The target was UDP-glucuronate decarboxylase, the enzyme that converts UDP-glucuronate to UDP-xylose. The site comprised two helical stretches and neighbouring loops, with acidic, basic and aromatic side chains lying close together.

Target sequence: MFHLASPASPIDYLDLPIQTLKVGALGTYNMLGLAKEHGARFLLASTSEVYGDPLVNPQPETYWGNVNPIGPRGVYDEAKRYAEAITMAYHRYHGMDTRIARIFNTYGPRMRAGDGRVVPNFINQALKGEGLTVYGDGLQTRSFCYVSDLVGGLFRLMMSDFSDPVNIGNQEEMTVLEFAEIVVEITGSDSRITFEDLPVDDPKVRRPDISRAKDVLGWEPVVGLDEGLGFTIKYFEGIL

Starting nanobody (VHH) sequence: EVQLVESGGGLVQAGGSLRLSCVASGIDLSAFRRAWYRQPPGNERDWVATIELDYTAEADSVKGRFTVSRDNAKNTLYLQMNSLEPEDTATYYCWDHLFRIWGQGTLVTVSS

Predicted structure:
């Protein structure tokens, strides 16, 4: 659970049981219908993927995104963009009490070892003494938000009356290579850094503008990478 | 409304022990993340220890001497302080990450 990890967790605060753990276009439509029927507040766990391969850094909520609609990731990105569109339609035309969180890269304990994301992958590789797999030249940047900060942001958004999308993430930006080096250092691993070809449609720059979260929610991340990685590494040490 | 109340501070001789308590009201203590901070006289507030789920971390200056724990049945966060030194003299604060709130603090004085 804590993997807040489940963007669907805030939806579980609705008066009705959530029948699916992963929300696609049809899942969002069905959950909106249930929330409307019972007058429940609805929070959409949206994603920074709605921005696609952004041409603007950092990404403000007013940026419309740059998405290849027919690329390998396009169906997923467009499903999330549709979820935002239909959530706003229910708000505007049905008066539904809705919230939209655009969640940027998060990390923390209870991520699965086979998650496929850079943080759990690097940690598991380092703890096993394997090479850390960096895609491309590793100069692409990411920001990483510790999961307890994410929960705080989602909670404040849920308690607010703000219906437009809000970025929830960390503005601190670093290269994937810098991050790999930090993981090797903190784990004390002898692991080497290895390189492989960059996946198709992988965005090179992903960083939230969190001005809206600060102004509307009084929220910003406070857990630094060293502290957050310490807790995350302890978790993975306990399951290996 | 969520409130945090610290207790257990006092005067103790160097080498001694104290256990601080932080009782939370208006929220289930199984809440995700809580911490202890301290403010030495005339100085800034410093991080001491954090508990999150089953995991803990302590500042280097107190590692091995201080232990953070919690009792969910009593809705209470604890800080066990052993081998106290005069440099540990401070007002100790409980902090809740979810609500971003502080307690009012409890004074610990370590005499030589």
């Amino acid at each position: 659970m804590f993997h807040l990890a489940s963007p669907a967790s805030p939806i579980d605060y609705l008066d009705l049981p959530i029948q699916t753990l992963k929300v696609g276009a049809l899942g969002t439509y069905n959950m909106l219908g249930l929330a409307k029927e019972h007058g429940a507040r609805f929070l959409l766990a949206s994603t920074s993927e709605v921005y696609g391969d952004p041409l603007v850094n950092p990404q403000p909520e007013t940026y419309w995104g740059n998405v290849n609609p027919i690329g390998p990731r396009g169906v997923y990105d467009e499903a999330k963009r549709y979820a935002e569109a239909i959530t706003m339609a229910y708000h505007r035309y049905h008066g539904m009490d809705t919230r939209i969180a655009r969640i940027f890269n998060t990390y923390g304990p209870r991520m699965r070892a086979g998650d496929g994301r850079v943080v759990p992958n690097f940690i598991n590789q380092a703890l096993k003494g394997e090479g850390l797999t960096v895609y491309g030249d590793g100069l692409q940047t990411r920001s990483f938000c510790y999961v307890s900060d994410l929960v705080g942001g989602l909670f404040r958004l849920m308690m607010s009356d703000f219906s437009d999308p809000v970025n929830i993430g960390n503005q601190e930006e670093m290269t994937v290579l810098e991050f790999a080096e930090i993981v090797v250092e903190i784990t004390g691993s002898d692991s080497r850094i290895t390189f492989e070809d960059l996946p198709v449609d992988d965005p090179k720059v992903r960083r939230p503008d969190i001005s809206r979260a600060k102004d509307v929610l009084g929220w910003e991340p406070v857990v630094g990478l060293d502290e957050g990685l310490g807790f995350t590494i302890k978790y993975f040490e306990g399951i290996l | 409304e969520v409130q945090l109340v610290e207790s257990g501070g006092g005067l103790v001789q160097a080498g001694g022990s104290l256990r601080l308590s932080c009782v939370a009201s208006g929220i289930d203590l199984s809440a995700f993340r809580r911490a202890w901070y301290r403010q030495p006289p005339g100085n800034e507030r410093d991080w001491v220890a954090t508990i999150e789920l089953d995991y803990t971390a302590e500042a280097d200056s107190v590692k091995g001497r201080f232990t953070v724990s919690r009792d969910n049945a009593k809705n209470t966060l604890y800080l066990q302080m052993n081998s106290l030194e005069p440099e540990d003299t401070a007002t100790y604060y409980c902090w809740d990450h979810l609500f971003r709130i502080w307690g009012q603090g409890t004074l610990v004085t370590v005499s030589s």

Every structure and every statement about binding here came from computation, not from experiment. Residues are numbered sequentially along each chain, not by an antibody scheme. Each variant was built on, and compared with, the best design so far, called the template.

## Variant 1: E52I

With E52I in CDR2, the nanobody was expected to be a weaker binder, and the starting design remained the template. Binder Glu52 had rested against target Tyr146 and hydrogen-bonded to it. Isoleucine cannot form that side-chain bond, which may explain the loss, although the variant could not be placed reliably on the target.

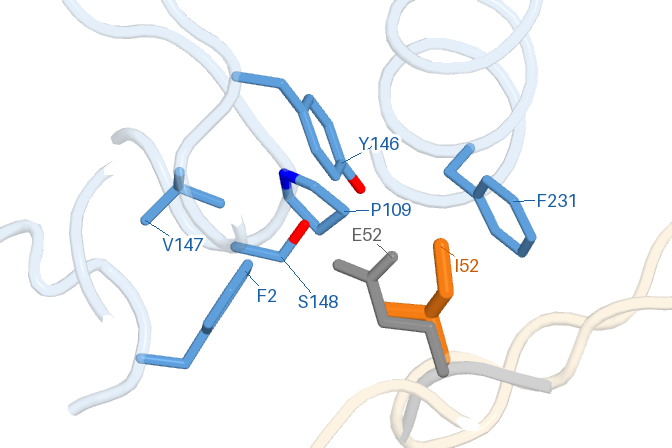
E52I laid onto the earlier design's pose, with the old side chain gray, the new one orange and target residues, including Tyr146 and Phe231, blue. Each close-up shows one of several predicted models, with close polar atoms joined by dashes; a bond that most other predictions lack is treated as absent in the text.

## Variant 2: Y55V

The CDR2 swap Y55V gave what was expected to be a stronger binder, which became the template. Binder Tyr55 had touched target Pro109, Phe231, Lys234 and Tyr235, and valine kept all but Pro109. That proline was now met by binder Leu53, while binder Phe32 lost contact with target Ser148. A compact hydrophobic side chain may have let the loop settle more comfortably on this patch.

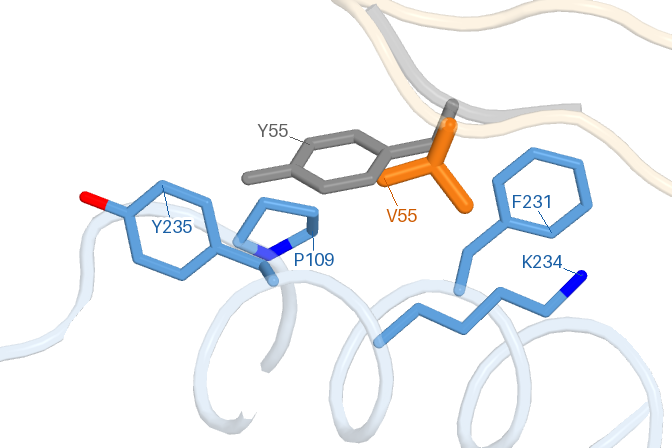
Y55V beside target Pro109, Phe231, Lys234 and Tyr235.

## Variant 3: H97N

H97N, in CDR3, was expected to make a weaker binder and was not kept. Binder His97 had lain against target Ser148 and hydrogen-bonded to target Asp149, whereas asparagine bonded only to Ser148. Giving up a charged partner for a neutral hydroxyl was probably a poor exchange on this template.

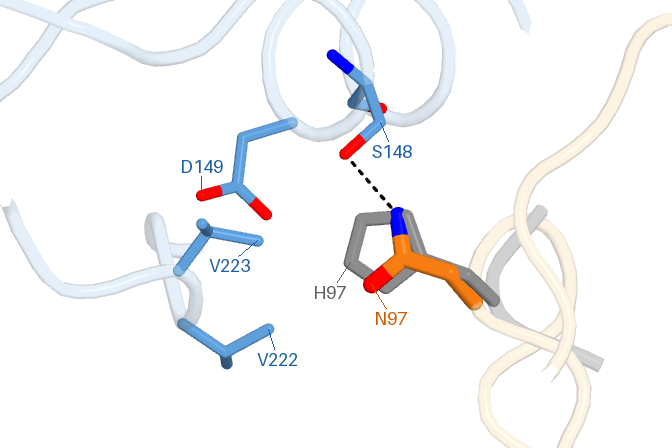
H97N with target Ser148, Asp149, Val222 and Val223.

## Variant 4: R33H

The variant carrying R33H in CDR1 was expected to be a much weaker binder, so the template stood. Binder Arg33 had contacted target Ser148, Val223 and Glu227, forming a salt bridge with the last. Histidine is shorter and mostly uncharged, so loss of the bridge was a plausible cause, but no dependable model of the complex emerged.

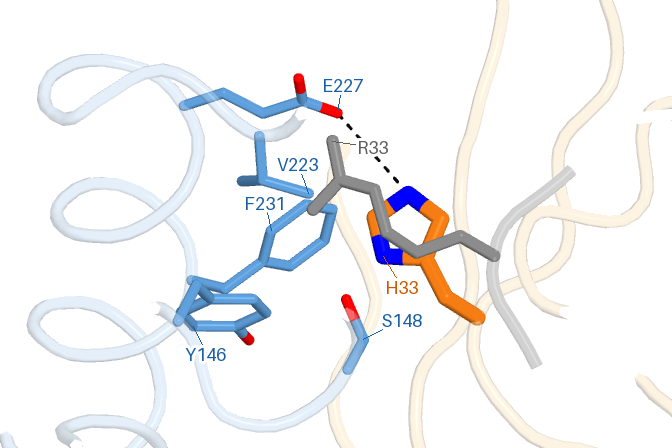
R33H among target Tyr146, Ser148, Val223, Glu227 and Phe231.

## Variant 5: V55F

V55F in CDR2 was expected to yield a weaker binder, and valine stayed. Phenylalanine retained valine's contacts with target Phe231, Lys234 and Tyr235 and also reached target Pro109. However, binder Leu53, Arg33 and Leu98 lost their respective contacts with target Pro109, Ser148 and Val151. As with the original tyrosine, a ring here seemed to cost more elsewhere than it added locally.

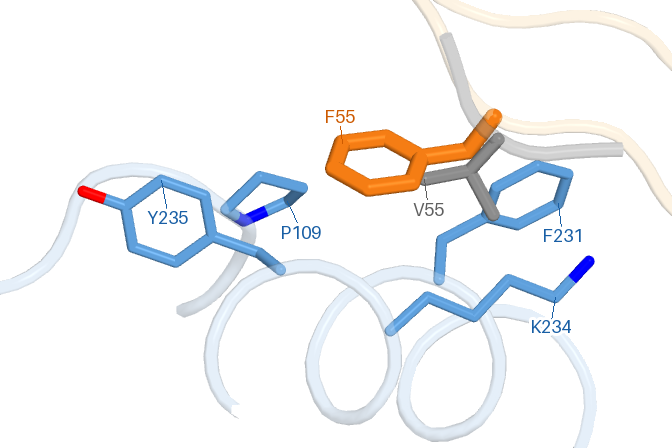
V55F next to target Pro109, Phe231, Lys234 and Tyr235.

## Variant 6: R33H/H97N

Combining the CDR1 and CDR3 swaps as R33H/H97N produced a design expected to be a weaker binder, which was set aside. Binder His33 replaced arginine's salt bridge with hydrogen bonds to target Ser148 and Glu227, and it touched target Tyr146. Binder Asn97 now bonded to both Ser148 and Asp149 of the target, and binder Trp47 and Thr50 gained bonds to Glu227.

This polar network apparently did not make up for the missing salt bridge and the lost contacts of binder Leu53 and Leu98 with target Pro109 and Val151. Still, the predicted setback was smaller than with R33H alone.

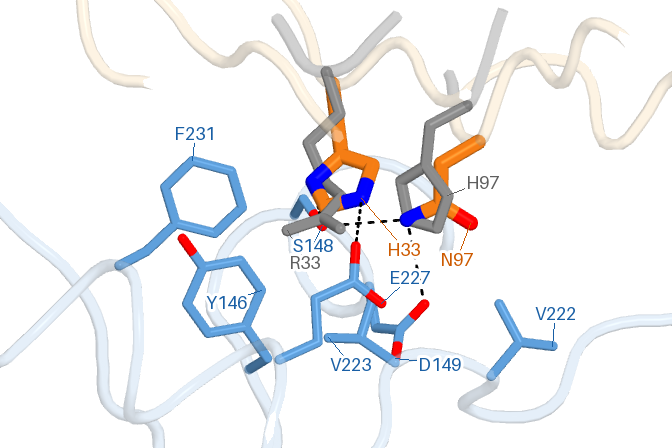
R33H/H97N with target residues including Tyr146, Ser148, Asp149 and Glu227.

## Variant 7: R33H/A57V

R33H/A57V, spanning CDR1 and CDR2, was expected to be a stronger binder, and both swaps entered the template. Binder Ala57 had touched only target Phe231, while valine also covered target Gly230. In place of the arginine salt bridge, binder His33 hydrogen-bonded to target Ser148 and Glu227, and binder Trp47 and Thr50 again bonded to that glutamate. Binder Leu53 withdrew from target Pro109 and Arg110, and binder Leu98 from target Val151.

This design differed from variant 4 only by A57V, so valine made the difference when His33 was present. Glycine leaves an open spot on a helix surface, and filling it may have steadied the nearby hydrogen bonds. Val57 was never tested alongside Arg33, so the histidine's own value remained unknown.

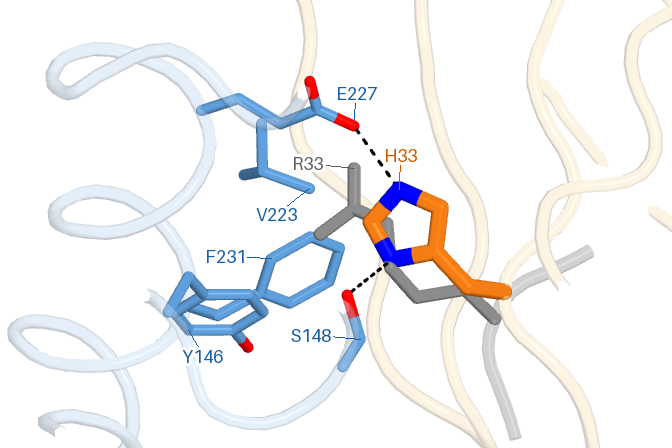
The R33H swap near target Tyr146, Ser148, Val223, Glu227 and Phe231.

## Variant 8: V55I

A weaker binder was expected from V55I in CDR2, and the template was unchanged. Valine and isoleucine both lay against target Phe231 and Lys234, so the contacts did not explain the difference. The extra carbon may have been awkward to accommodate.

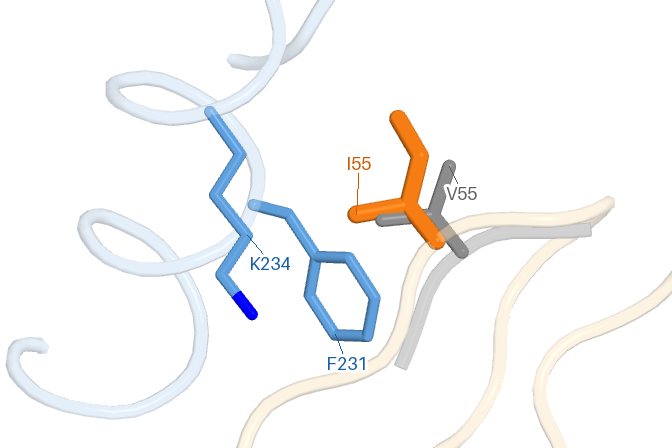
V55I beside target Phe231 and Lys234.

## Variant 9: T50Y

After the CDR2 swap T50Y, the design was expected to be a far weaker binder and was dropped. Binder Thr50 had sat against target Glu227 and Phe231, hydrogen-bonding to the glutamate. The variant had no trustworthy bound arrangement. Tyrosine also carries a hydroxyl, but at the end of a ring that was probably too large for this space.

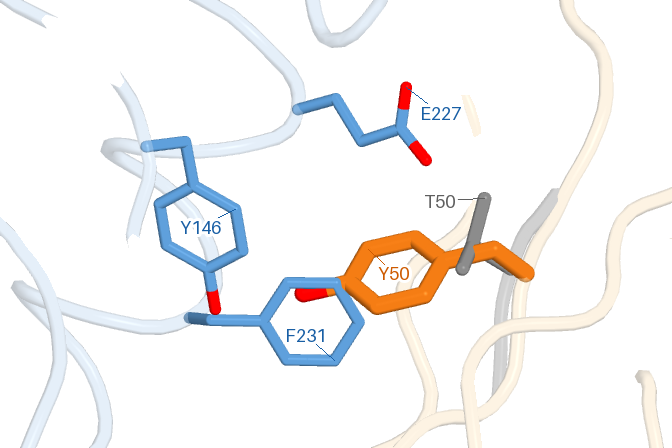
T50Y superimposed on the earlier design's pose, with target Tyr146, Glu227 and Phe231.

## Variant 10: T56M

T56M in CDR2 left the expected binding about the same, and threonine was retained. Both residues hydrogen-bonded to target Lys234 through the binder's backbone. A main-chain bond does not require a particular side chain, which probably accounted for the tolerance.

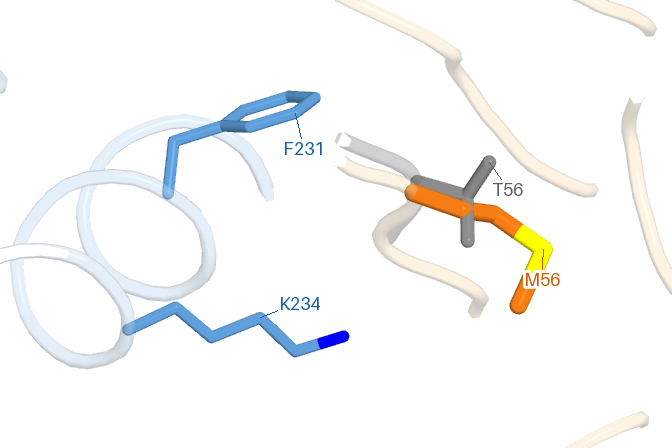
T56M near target Phe231 and Lys234.

## Variant 11: E52Y/V57A

The CDR2 pair E52Y/V57A was expected to give a much weaker binder, and neither swap was carried forward. In the template, binder Glu52 bonded to target Tyr146 and touched target Phe231, while binder Val57 covered target Gly230 and Phe231. The new contacts could not be modelled with confidence. Earlier variants suggested that either swap could do harm, but their shares could not be separated.

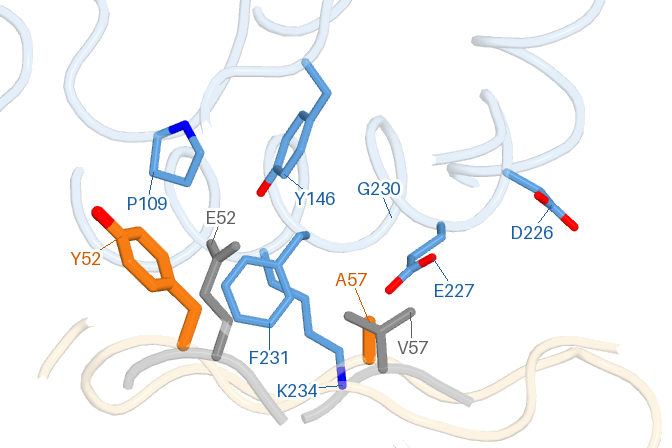
E52Y/V57A with target residues including Tyr146, Gly230 and Phe231.

## Variant 12: T50R

With T50R in CDR2, a far weaker binder was expected, so threonine stayed. Arginine might in principle have paired with target Glu227, the hydrogen-bond partner of binder Thr50, but no reliable complex was obtained. Together with T50Y, this suggested that the space beside target Glu227 and Phe231 was too tight for a large residue, even one of complementary charge.

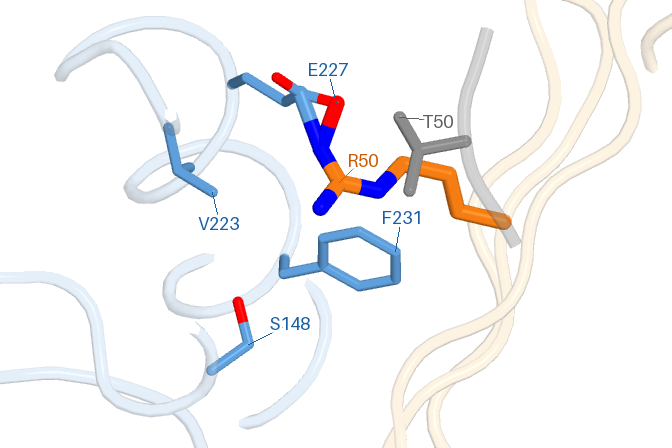
T50R among target Ser148, Val223, Glu227 and Phe231.

## Variant 13: H97N

On the template containing His33 and Val57, the CDR3 swap H97N was expected to make a stronger binder and was adopted. Binder His97 had hydrogen-bonded to target Asp149 and the backbone of target Ser148, and the smaller asparagine bonded to both residues. Binder His33 gained contact with target Val223, as did binder Trp95 with target Val222. Binder Arg100 also lost a potentially repulsive approach to the positive charge of target Arg156.

In variant 3, the same swap had forfeited the Asp149 bond. Keeping it was not enough in variant 6, which differed from this design only in lacking Val57. The benefit of asparagine therefore appeared to depend on how the rest of the interface was seated.

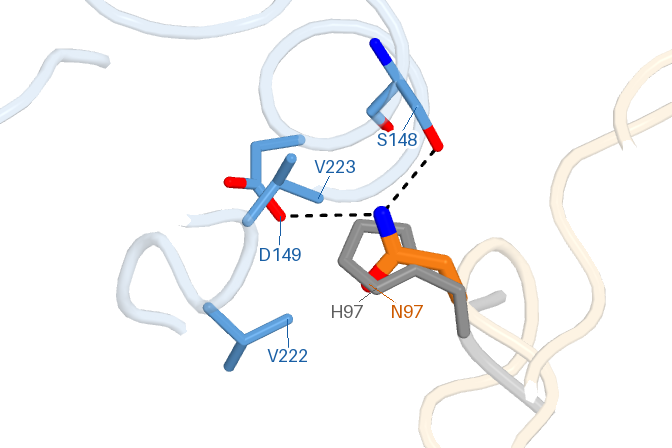
H97N beside target Ser148, Asp149, Val222 and Val223.

## Variant 14: V55I

On the updated template, the V55I variant was expected to be a weaker binder and was not kept. Isoleucine again matched valine's contacts with target Phe231 and Lys234, leaving no visible cause. Valine had now been favored over tyrosine, phenylalanine and isoleucine, consistent with a size limit at this CDR2 position.

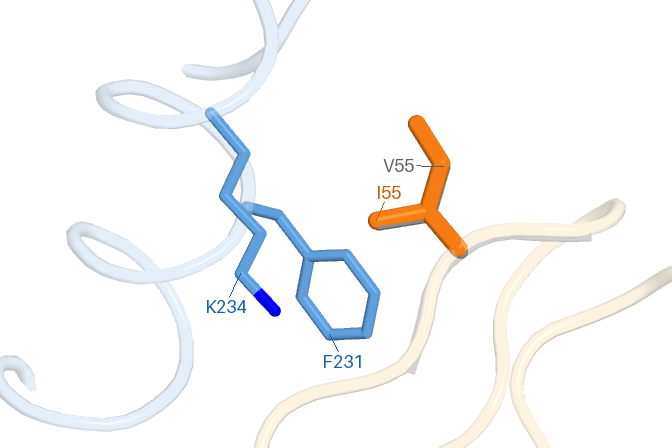
V55I with target Phe231 and Lys234.

## Variant 15: T56W/N97D

T56W/N97D, in CDR2 and CDR3, was expected to be a much weaker binder and was discarded. Binder Trp56 preserved the backbone bond to target Lys234. Binder Asp97 still bonded to target Ser148, but it lost asparagine's bond to target Asp149 and put a negative charge next to that carboxylate.

Binder His33 and Trp95 lost their contacts with target Val223 and Val222, although binder Phe32, Val57 and Arg100 gained others. Repulsion between the aspartates was the likeliest explanation, but neither swap was tested alone.

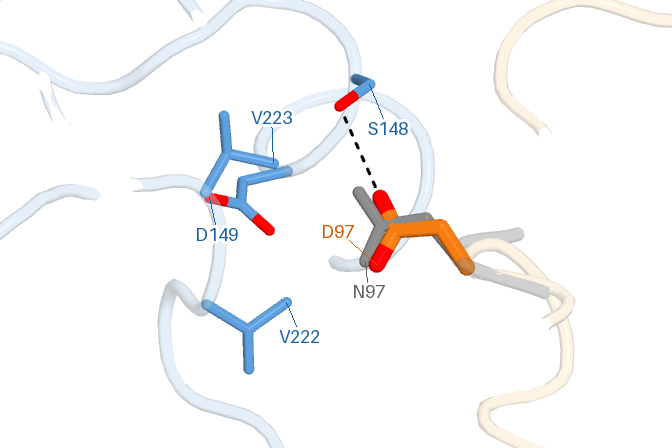
The N97D swap near target Ser148, Asp149, Val222 and Val223.

## Variant 16: R34L

The R34L variant, altered in CDR1, was expected to be a comparable binder, and the template kept arginine. Neither side chain made lasting contact with the target, which probably explained the lack of effect. Neighbouring binder His33 picked up a contact with target Tyr146 without evident benefit.

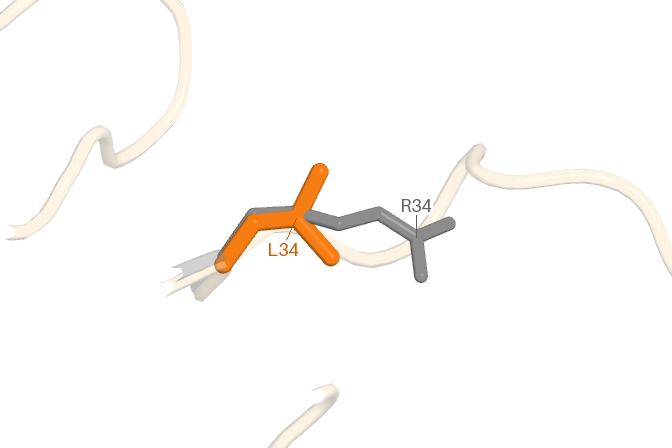
R34L, with no target residue close enough to be drawn.

## The resulting design and what the predictions favored

The best design overall was variant 13, which carried R33H/Y55V/A57V/H97N. It was expected to be a much stronger binder than the starting nanobody, and its interface was modelled with confidence.

Final sequence: EVQLVESGGGLVQAGGSLRLSCVASGIDLSAFHRAWYRQPPGNERDWVATIELDVTVEADSVKGRFTVSRDNAKNTLYLQMNSLEPEDTATYYCWDNLFRIWGQGTLVTVSS

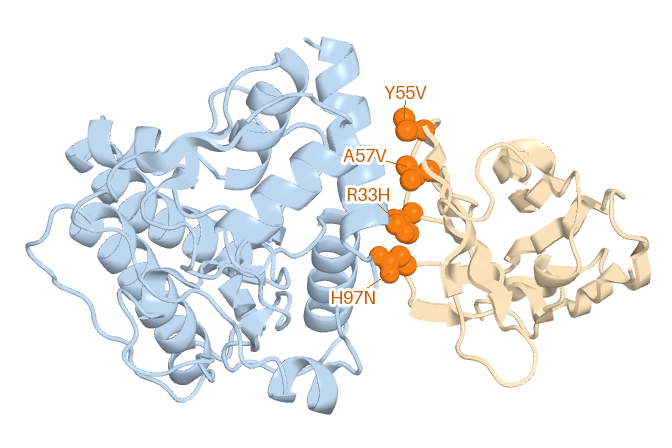
The whole final complex, with the target pale blue, the binder pale orange and the side chains changed by R33H/Y55V/A57V/H97N as orange spheres.

Along the target helix bearing Gly230, Phe231 and Lys234, the predictions favored compact hydrophobic side chains, specifically valine at binder positions 55 and 57. Target Glu227 was best served by hydrogen bonds from binder His33, Thr50 and framework Trp47, and target Ser148 and Asp149 by a neutral amide at binder position 97. His33 and Asn97 were favored only in designs that also had Val57.

Binder Glu52 supplied a hydrogen-bond acceptor for target Tyr146. In CDR3, Leu98 and Phe99 covered target Phe155, and Arg100 formed a salt bridge with target Asp149, although these three binder residues were never varied. Binder positions 34 and 56 tolerated leucine and methionine, respectively.

The predictions argued against bulky residues at binder position 50, side chains larger than valine at 55, replacing Glu52, removing Arg33 without a supporting swap and, less certainly, placing a negative charge beside target Asp149.